# Minibinder design against an Actinosynnema DUF4232 domain-containing protein

The starting design is a helical minibinder of 68 residues, modelled against a DUF4232 domain-containing protein from Actinosynnema. Every structure and effect on binding described here is computed, not measured.

Target sequence: MSSPRTTTGRALATAAAAAVALGTATAGTASAEALPECGADRLTARVDEVPWAPEPGVRLFAFGVDRTFGPACAIVGGELRDVRFHAGDGSVLDVPLTSSAQPPHEVIERDPAQAFLSAFDTGAGPYPAVTVSFTMPALDVRLTVPWPSALHGPVRLGALKGQAG

Starting design: MDKKYEKRLEKIFKRAEKLTGKYDTKEALKLAEKLYKKAVKKYGNKKAGEFVLYAIMDYFEGVIEEAQ

A model of the two together, with the target as the first chain:
């Protein structure tokens, strides 16, 4: 008797549905403006050497970041943070690095997001880099990828950007 | 190459030339066009050419930043 009469619990569930509706309406508006940023399991990255030397002793490398298959998420561009080059034994190499001035965080609509690194051979190196690791600009997602070829320094790293036409 | 890339490169090269005195914008544009065409011919697609242009843009944006 007592259990079914609290089918007012269904009326309370209706109140809960109204709360869900309010949350949905609010979330819907916020969701339209704020896709979640891609976590580490939704990103894949690589580094490729660009087959062009802009000046003698300069080599260019492209960092590419792509979304993996899964629910919608955003890549936000800007400065790649805490960039570290690692030797085969895991130790951090002391490669002098500068980055571009604080570019704004922008949502990147198409894969890949790209950042370019200029490596200047001024007599520093070669560094025995096997991997490079870095943190995404706006979210504390850390990625580690193989380093593709010989590395000399110092290096200059541009911002992670979309491929704007 | 597409005119949108040519216009963007021209702005970058003009600024790099003005700040450094090292570059000739017309010659830099000719070189960029040559590199674009070479990449398209070698790899058989426009994406390879566009990739080269993005690399050139980023390199010279770095030149500008260091010169400011």
């Amino acid at each position: 008797m007592s259990s079914p009469r609290t089918t007012t619990g269904r009326a309370l569930a209706t109140a809960a549905a109204a709360a869900v509706a309010l949350g949905t309406a609010t979330a819907g508006t916020a969701s339209a403006e704020a896709l979640p940023e891609c976590g580490a399991d939704r990103l894949t990255a690589r580094v490729d050497e660009v087959p062009w030397a802009p000046e003698p002793g300069v080599r260019l490398f492209a960092f590419g970041v792509d979304r993996t298959f899964g629910p919608a998420c955003a890549i936000v561009g800007g400065e790649l943070r805490d960039v570290r080059f690692h030797a085969g034994d895991g130790s951090v190499l002391d490669v002098p690095l500068t980055s571009s001035a604080q570019p704004p965080h922008e949502v990147i609509e198409r894969d890949p997001a790209q950042a370019f690194l200029s490596a200047f051979d001024t007599g520093a190196g070669p560094y025995p880099a096997v991997t490079v690791s870095f943190t995404m600009p706006a979210l504390d997602v850390r990625l580690t990828v193989p380093w593709p070829s010989a590395l000399h320094g110092p290096v200059r790293l541009g911002a992670l950007k979309g491929q704007a036409g | 190459m597409d005119k949108k890339y040519e216009k963007r490169l021209e702005k970058i090269f003009k600024r790099a030339e003005k700040l450094t005195g090292k570059y000739d914008t017309k010659e830099a544009l000719k070189l960029a066009e040559k590199l674009y065409k070479k990449a398209v011919k070698k790899y058989g697609n426009k994406k390879a050419g566009e990739f080269v242009l993005y690399a050139i843009m980023d390199y010279f944006e770095g030149v500008i930043e260091e010169a400011q």

The binder lays its third helix across the target's strands and neighbouring loops. Binder Phe51, Tyr54, Ala55 and Asp58 gather around target Phe116, while binder Leu35 (helix 2) and Ile56 meet target Trp52. Further along helix 3, Tyr59 lies against target Pro54, Glu55 and Phe120, and binder Glu61, Glu65 and Glu66 make polar contacts.

Each candidate carries one mutation and is compared with the parent sequence, the best design up to that point.

## Aspartate in place of Gly62

Binder Gly62, in helix 3, only grazes target Arg156. With aspartate here, the predicted interface is less stable, and the mutation is dropped. Asp62 forms a salt bridge with Arg156, but binder Glu66 already pairs with that arginine in the parent. A second carboxylate may add too little to repay the cost of shedding its water.

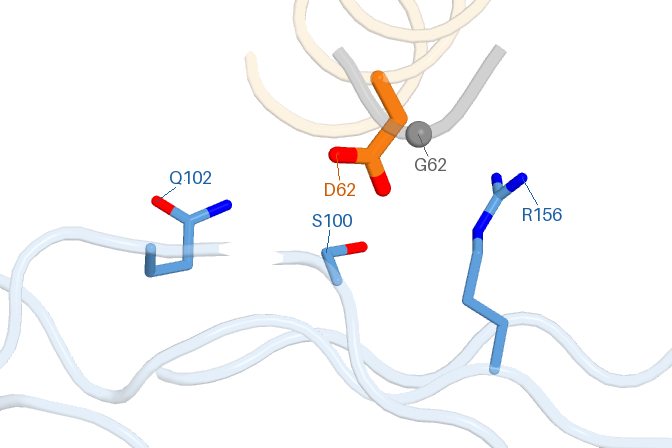
Aspartate (orange) in place of binder Gly62 (gray), with target Ser100, Gln102 and Arg156 (blue). Only one of the repeated predictions is pictured each time, with dashes for its possible hydrogen bonds; the text follows the consensus of the predictions, so the two can differ.

## Serine in place of Asp58

Binder Asp58, midway along helix 3, rests against target Phe116. The serine variant shows greatly improved predicted binding and becomes the parent sequence. Ser58 keeps that contact, although binder Tyr54 loses its hydrogen bond to the backbone of target Ala164. The likely benefit is that a small, neutral side chain is easier to bury beside an aromatic ring than a carboxylate.

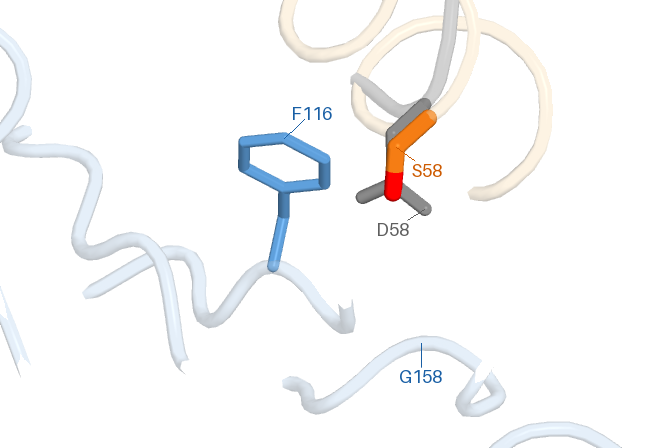
Serine in place of binder Asp58, with target Phe116 and Gly158.

## Phenylalanine in place of Tyr5

Binder Tyr5, in helix 1, has no consistent contact with the target at this stage. When phenylalanine is modelled here, the complex is essentially unaffected, and the parent stays. Phe5 makes no lasting contact either, so the hydroxyl appears dispensable.

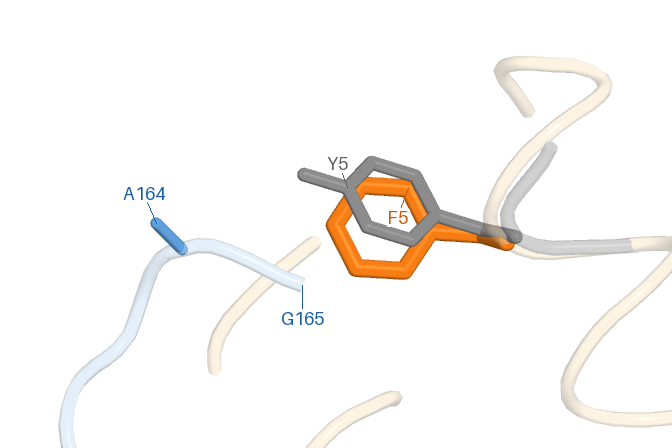
Phenylalanine in place of binder Tyr5, with target Ala164 and Gly165.

## Lysine in place of Tyr59

Binder Tyr59, in helix 3, touches target Pro54, Glu55, Leu60, Ser118 and Phe120. It also hydrogen-bonds to Glu55 and has a backbone hydrogen bond with target Arg156. The lysine variant is predicted to bind far less strongly than the parent and is discarded. It cannot be placed reliably on the target, so its contacts are unknown. A flexible, charged chain is probably a poor substitute for a broad ring in this largely nonpolar site.

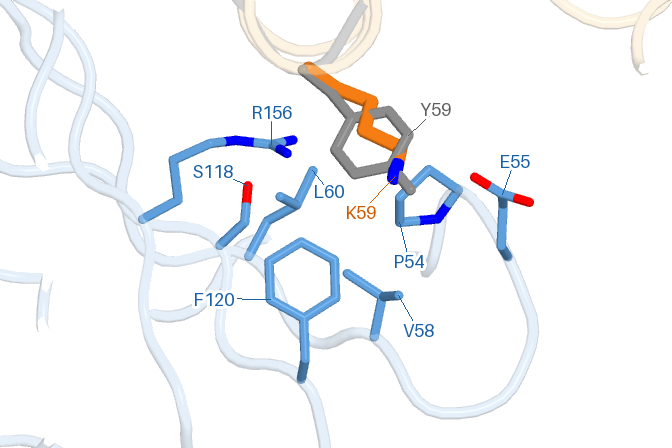
Lysine in place of binder Tyr59, overlaid on the parent's pose, with target residues including Pro54, Glu55, Leu60 and Phe120.

## Phenylalanine in place of Lys46

Binder Lys46, early in helix 3, brushes target Asp111. The modelled interface after this mutation is about as stable as before, so lysine is retained. Phe46 finds no regular partner, which suggests a position too peripheral to matter. Elsewhere, binder Glu65 gains a hydrogen bond to target Ser100.

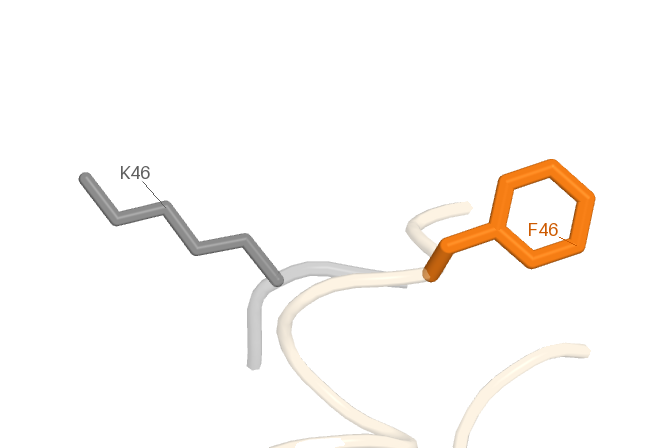
Phenylalanine in place of binder Lys46, with the parent overlaid on the candidate's pose and no target residue near enough to draw.

## Tryptophan in place of Ser58

Binder Ser58 sits against target Phe116. The tryptophan variant shows sharply reduced predicted binding, and serine stays. Trp58 reaches target Phe116, Leu117, Ser118 and Gly158, but the binder moves. Binder Tyr59 loses its backbone hydrogen bond with target Arg156, Glu61 its salt bridge to target Lys161, and Glu65 its contact with target Ser100. Taken with the aspartate result, this suggests a tight space that tolerates neither bulk nor negative charge well.

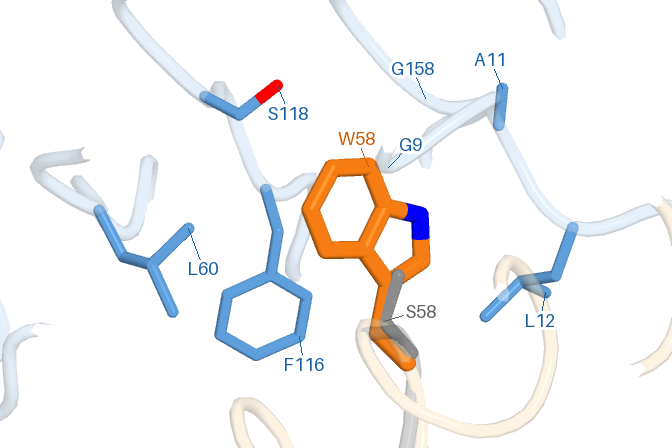
Tryptophan in place of binder Ser58, with the parent overlaid on the candidate's pose and target residues including Leu60, Phe116, Ser118 and Gly158.

## Serine in place of Glu50

Binder Glu50, in helix 3, lies against target Pro112 and Gln114. With serine modelled here, the complex is about equally stable, and the parent is kept. Ser50 only skims target Gln114 and Phe116, while binder Ala55 gains contact with target Trp52. The glutamate's contacts seem to contribute little.

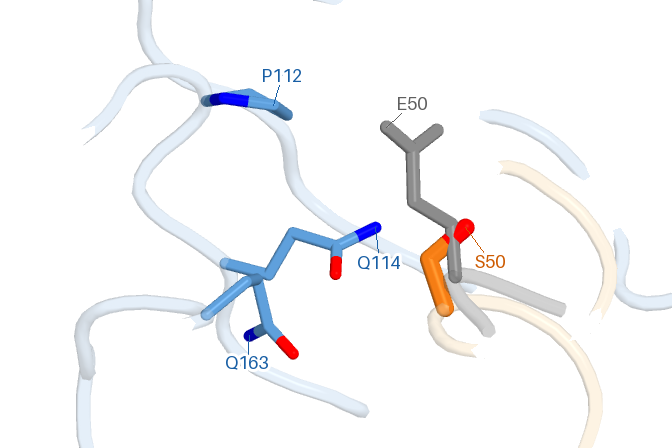
Serine in place of binder Glu50, with target Pro112, Gln114 and Gln163.

## Aspartate in place of Tyr54

Binder Tyr54, in helix 3, contacts target Phe116 and Gln163. The aspartate variant is predicted to bind more strongly than the parent and replaces it. Asp54 still touches Phe116 and hydrogen-bonds to target Gln114 and the backbone of target Ala164. Binder Met57 now reaches Ala164, although binder Ala55 leaves target Val50 and binder Lys47 approaches the similarly charged target Arg110. Nearby hydrogen-bond donors may explain why a carboxylate suits this position better than position 58.

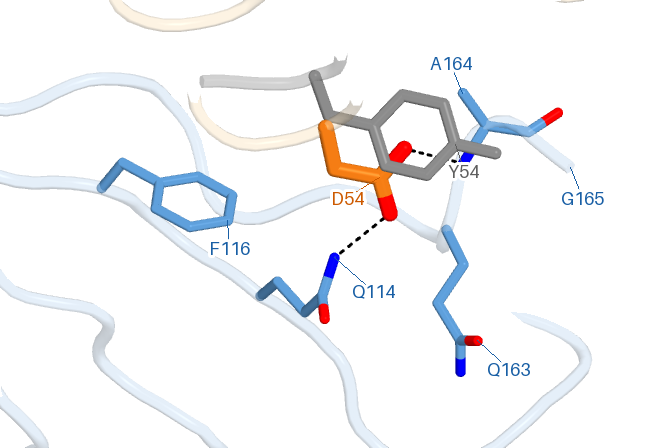
Aspartate in place of binder Tyr54, with target Gln114, Phe116, Gln163, Ala164 and Gly165.

## Asparagine in place of Tyr5

In the current parent, binder Tyr5 rests on target Ala164 and Gly165 and hydrogen-bonds to the Gly165 backbone. The predicted interface with asparagine is about as stable as before, and tyrosine remains. Asn5 makes only glancing contact with Ala164. Binder Asp54 takes over from Met57 against that alanine, and binder Val52 meets target Trp52. The tyrosine's hold on the target's C-terminus appears to be worth little.

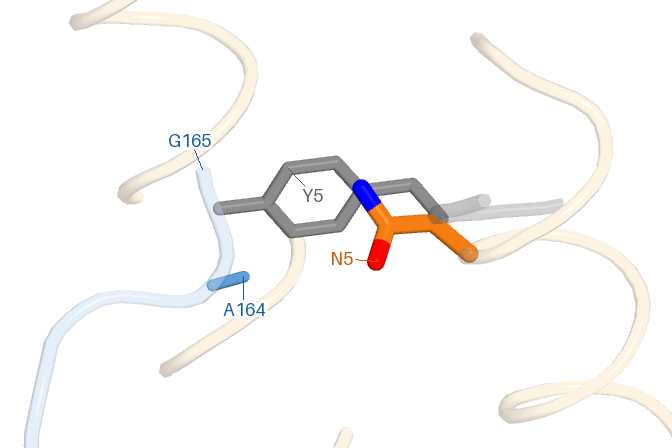
Asparagine in place of binder Tyr5, with target Ala164 and Gly165.

## Lysine in place of Leu35

Binder Leu35, in helix 2, leans on target Trp52. The lysine variant shows reduced predicted binding and is not kept. Lys35 still touches Trp52, but binder Phe51 loses target Val50 and Ala62, while binder Tyr5 and Glu50 pick up peripheral contacts. A charge here probably unsettles the hydrophobic cluster.

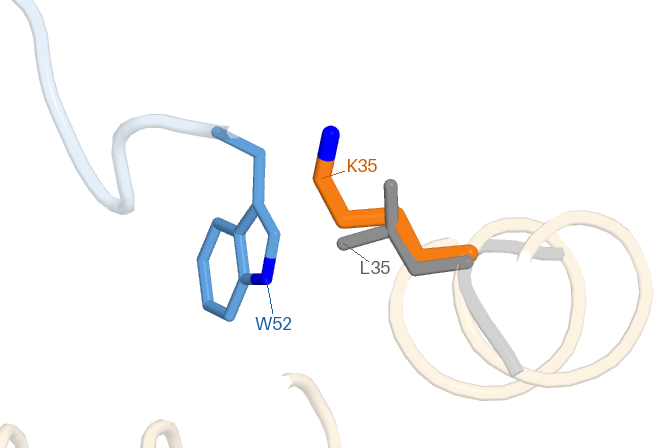
Lysine in place of binder Leu35, with target Trp52.

## Phenylalanine in place of Ala55

Binder Ala55, in helix 3, faces target Phe116. When phenylalanine is modelled here, the complex is strongly destabilized, so alanine stays. Phe55 touches target Val50, Trp52, Leu60 and Phe116, while binder Met57 loses target Ala164. Despite its wider reach, the ring may be too large to let the helix sit closely.

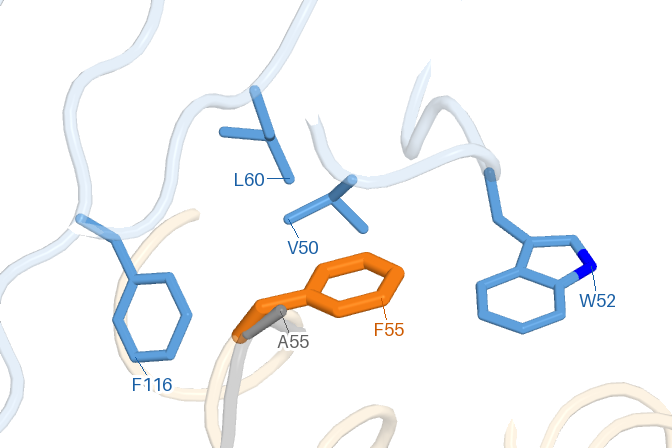
Phenylalanine in place of binder Ala55, with target Val50, Trp52, Leu60 and Phe116.

## Phenylalanine in place of Ala39

Binder Ala39, in helix 2, makes no sustained contact with the target. The phenylalanine variant is predicted to bind more strongly and becomes the parent sequence. Phe39 lies against target Pro51, although binder Tyr23 loses its packing contact with target Glu55. Aromatic rings pair well with proline, and this one likely extends the hydrophobic patch where there is room to spare.

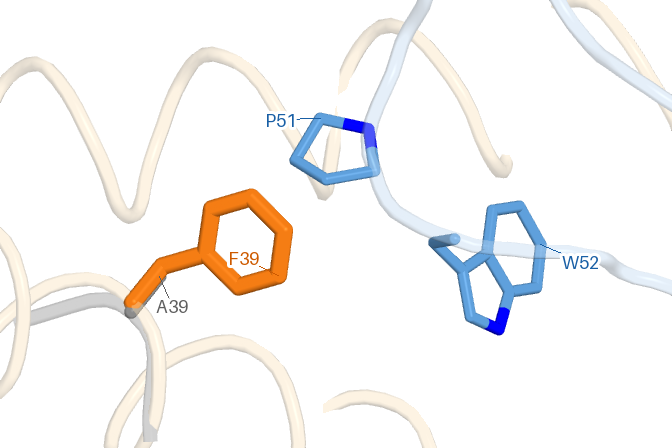
Phenylalanine in place of binder Ala39, with target Pro51 and Trp52.

## Leucine in place of Tyr5

Binder Tyr5 still touches target Ala164 and Gly165, hydrogen-bonding to the latter's backbone. With leucine, the computed interface is about as stable as before, and the parent stands. Leu5 keeps contact with Ala164, and binder Asp54 again replaces Met57 there. Binder Arg8 and Glu65 lose hydrogen bonds to the backbones of target Ala164 and Ala101, respectively. Position 5 seems indifferent to aromatic, polar or aliphatic character.

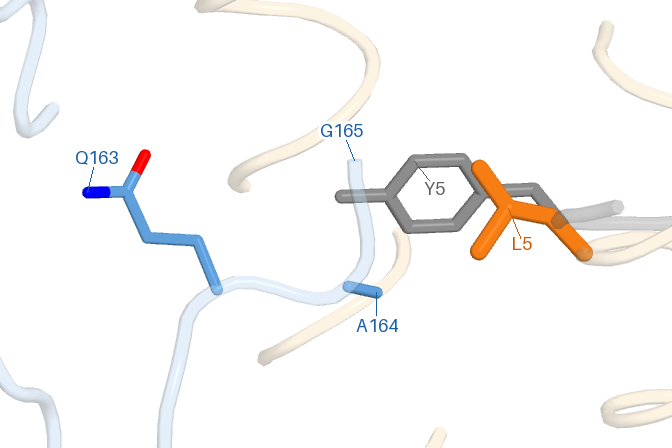
Leucine in place of binder Tyr5, with target Gln163, Ala164 and Gly165.

## Glutamate in place of Lys22

Binder Lys22 sits in a loop, without persistent contact with the target. The glutamate variant shows essentially unchanged predicted binding and is not carried forward. Glu22 also stays clear of the target, which probably explains why reversing the charge matters so little.

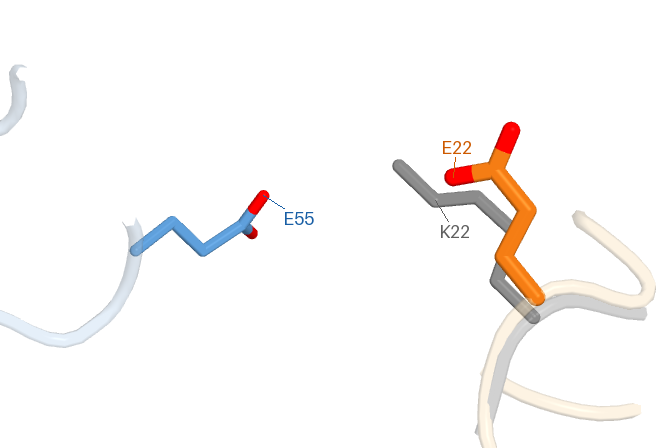
Glutamate in place of binder Lys22, with target Glu55.

## Isoleucine in place of Tyr59

Binder Tyr59 nestles against target Pro54, Glu55 and Phe120, with its hydrogen bonds to Glu55 and target Arg156 intact. When isoleucine is modelled here, the complex is severely destabilized, and tyrosine is kept. As with lysine, no dependable binding arrangement emerges. Hydrophobicity alone appears insufficient: the site probably needs the ring, the hydroxyl or both.

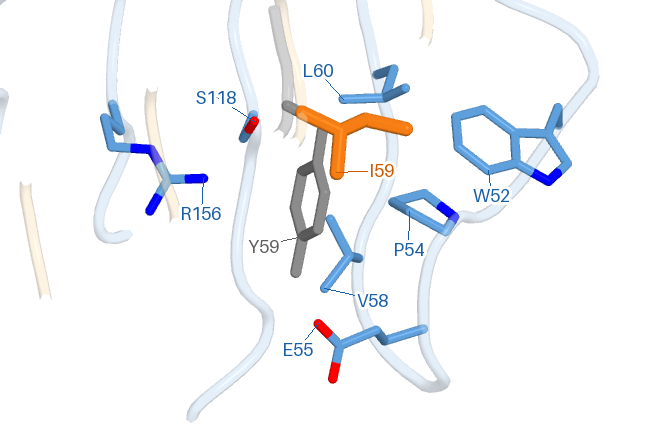
Isoleucine in place of binder Tyr59, overlaid on the parent's pose, with target residues including Pro54, Glu55, Leu60 and Arg156.

## Valine in place of Glu66

Binder Glu66, near the end of helix 3, lies against target Arg156 and forms a salt bridge with it. The valine variant is predicted to bind about as strongly as the parent, which stays. Val66 hardly reaches the arginine. The lost ion pair may be too exposed to water to contribute much.

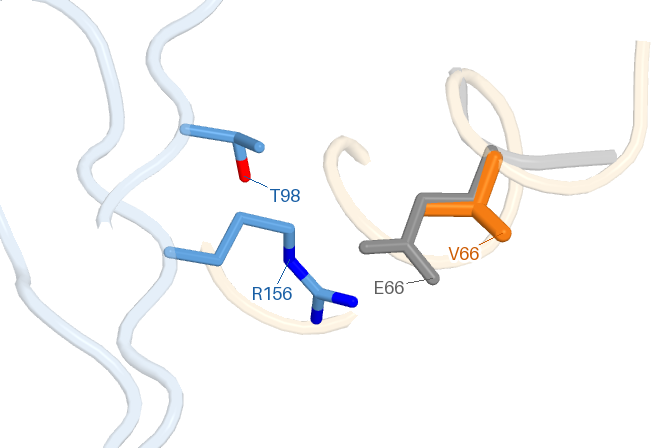
Valine in place of binder Glu66, with target Thr98 and Arg156.

## Proline in place of Glu65

Binder Glu65, in helix 3, touches target Ser100 and Ala101 and hydrogen-bonds to the Ala101 backbone. The predicted interface with proline is far less stable, and the mutation is rejected. Pro65 falls out of contact, and binder Tyr5 loses target Ala164 and Gly165. Binder Lys22 gains a salt bridge to target Glu55, and binder Leu35 meets target Val50 and Pro51. Proline lacks the amide hydrogen a helix needs, so backbone distortion may matter more than the missing glutamate.

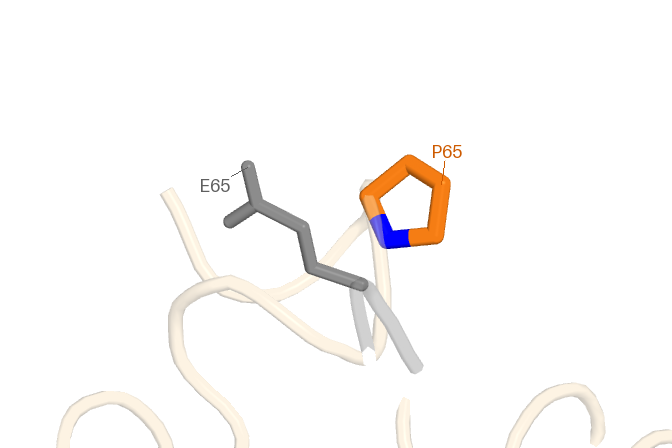
Proline in place of binder Glu65, with the parent overlaid on the candidate's pose and no target residue near enough to draw.

## Arginine in place of Lys47

Binder Lys47, early in helix 3, lightly touches target Gln163. The arginine variant shows about the same predicted binding and is not adopted. Arg47 lies near target Arg110, another positive charge, but any repulsion seems minor at this edge.

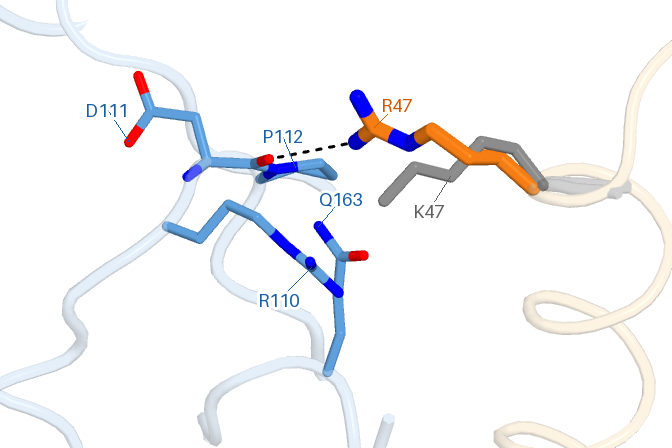
Arginine in place of binder Lys47, with target Arg110, Asp111, Pro112 and Gln163.

## The final design

The best design carries serine in place of Asp58, aspartate in place of Tyr54 and phenylalanine in place of Ala39. Its interface is confidently modelled, and its predicted binding is far better than that of the starting design.

Final design: MDKKYEKRLEKIFKRAEKLTGKYDTKEALKLAEKLYKKFVKKYGNKKAGEFVLDAIMSYFEGVIEEAQ

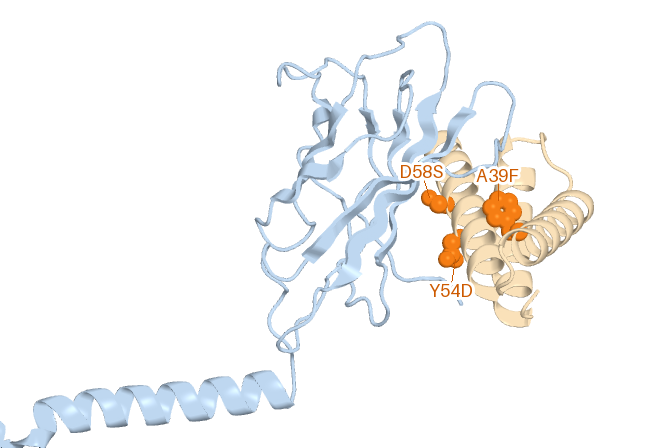
The final complex, with the target in pale blue, the binder in pale orange and the side chains that differ from the start as orange spheres.

## What this target wants from a binder

The predictions favor a helix seated closely over target Phe116, with small, uncharged side chains facing it: alanine at binder position 55 and serine at 58. They favor tyrosine at 59, against target Pro54, Glu55 and Phe120, and aspartate at 54, where target Gln114 and the Ala164 backbone offer hydrogen bonds. From helix 2, they favor hydrophobic cover for target Pro51 and Trp52, supplied by Phe39 and Leu35. Binder Phe51 and Ile56 complete this patch but are untested.

The predictions disfavor large rings at binder positions 55 and 58, lysine or isoleucine at 59, lysine at 35, aspartate at 58 or 62, and proline at 65. Positions 5, 22, 46, 47, 50 and 66 tolerate the substitutions tried. An added contact or salt bridge is no guarantee of better predicted binding, and the side chain's fit to the available space appears to count for more.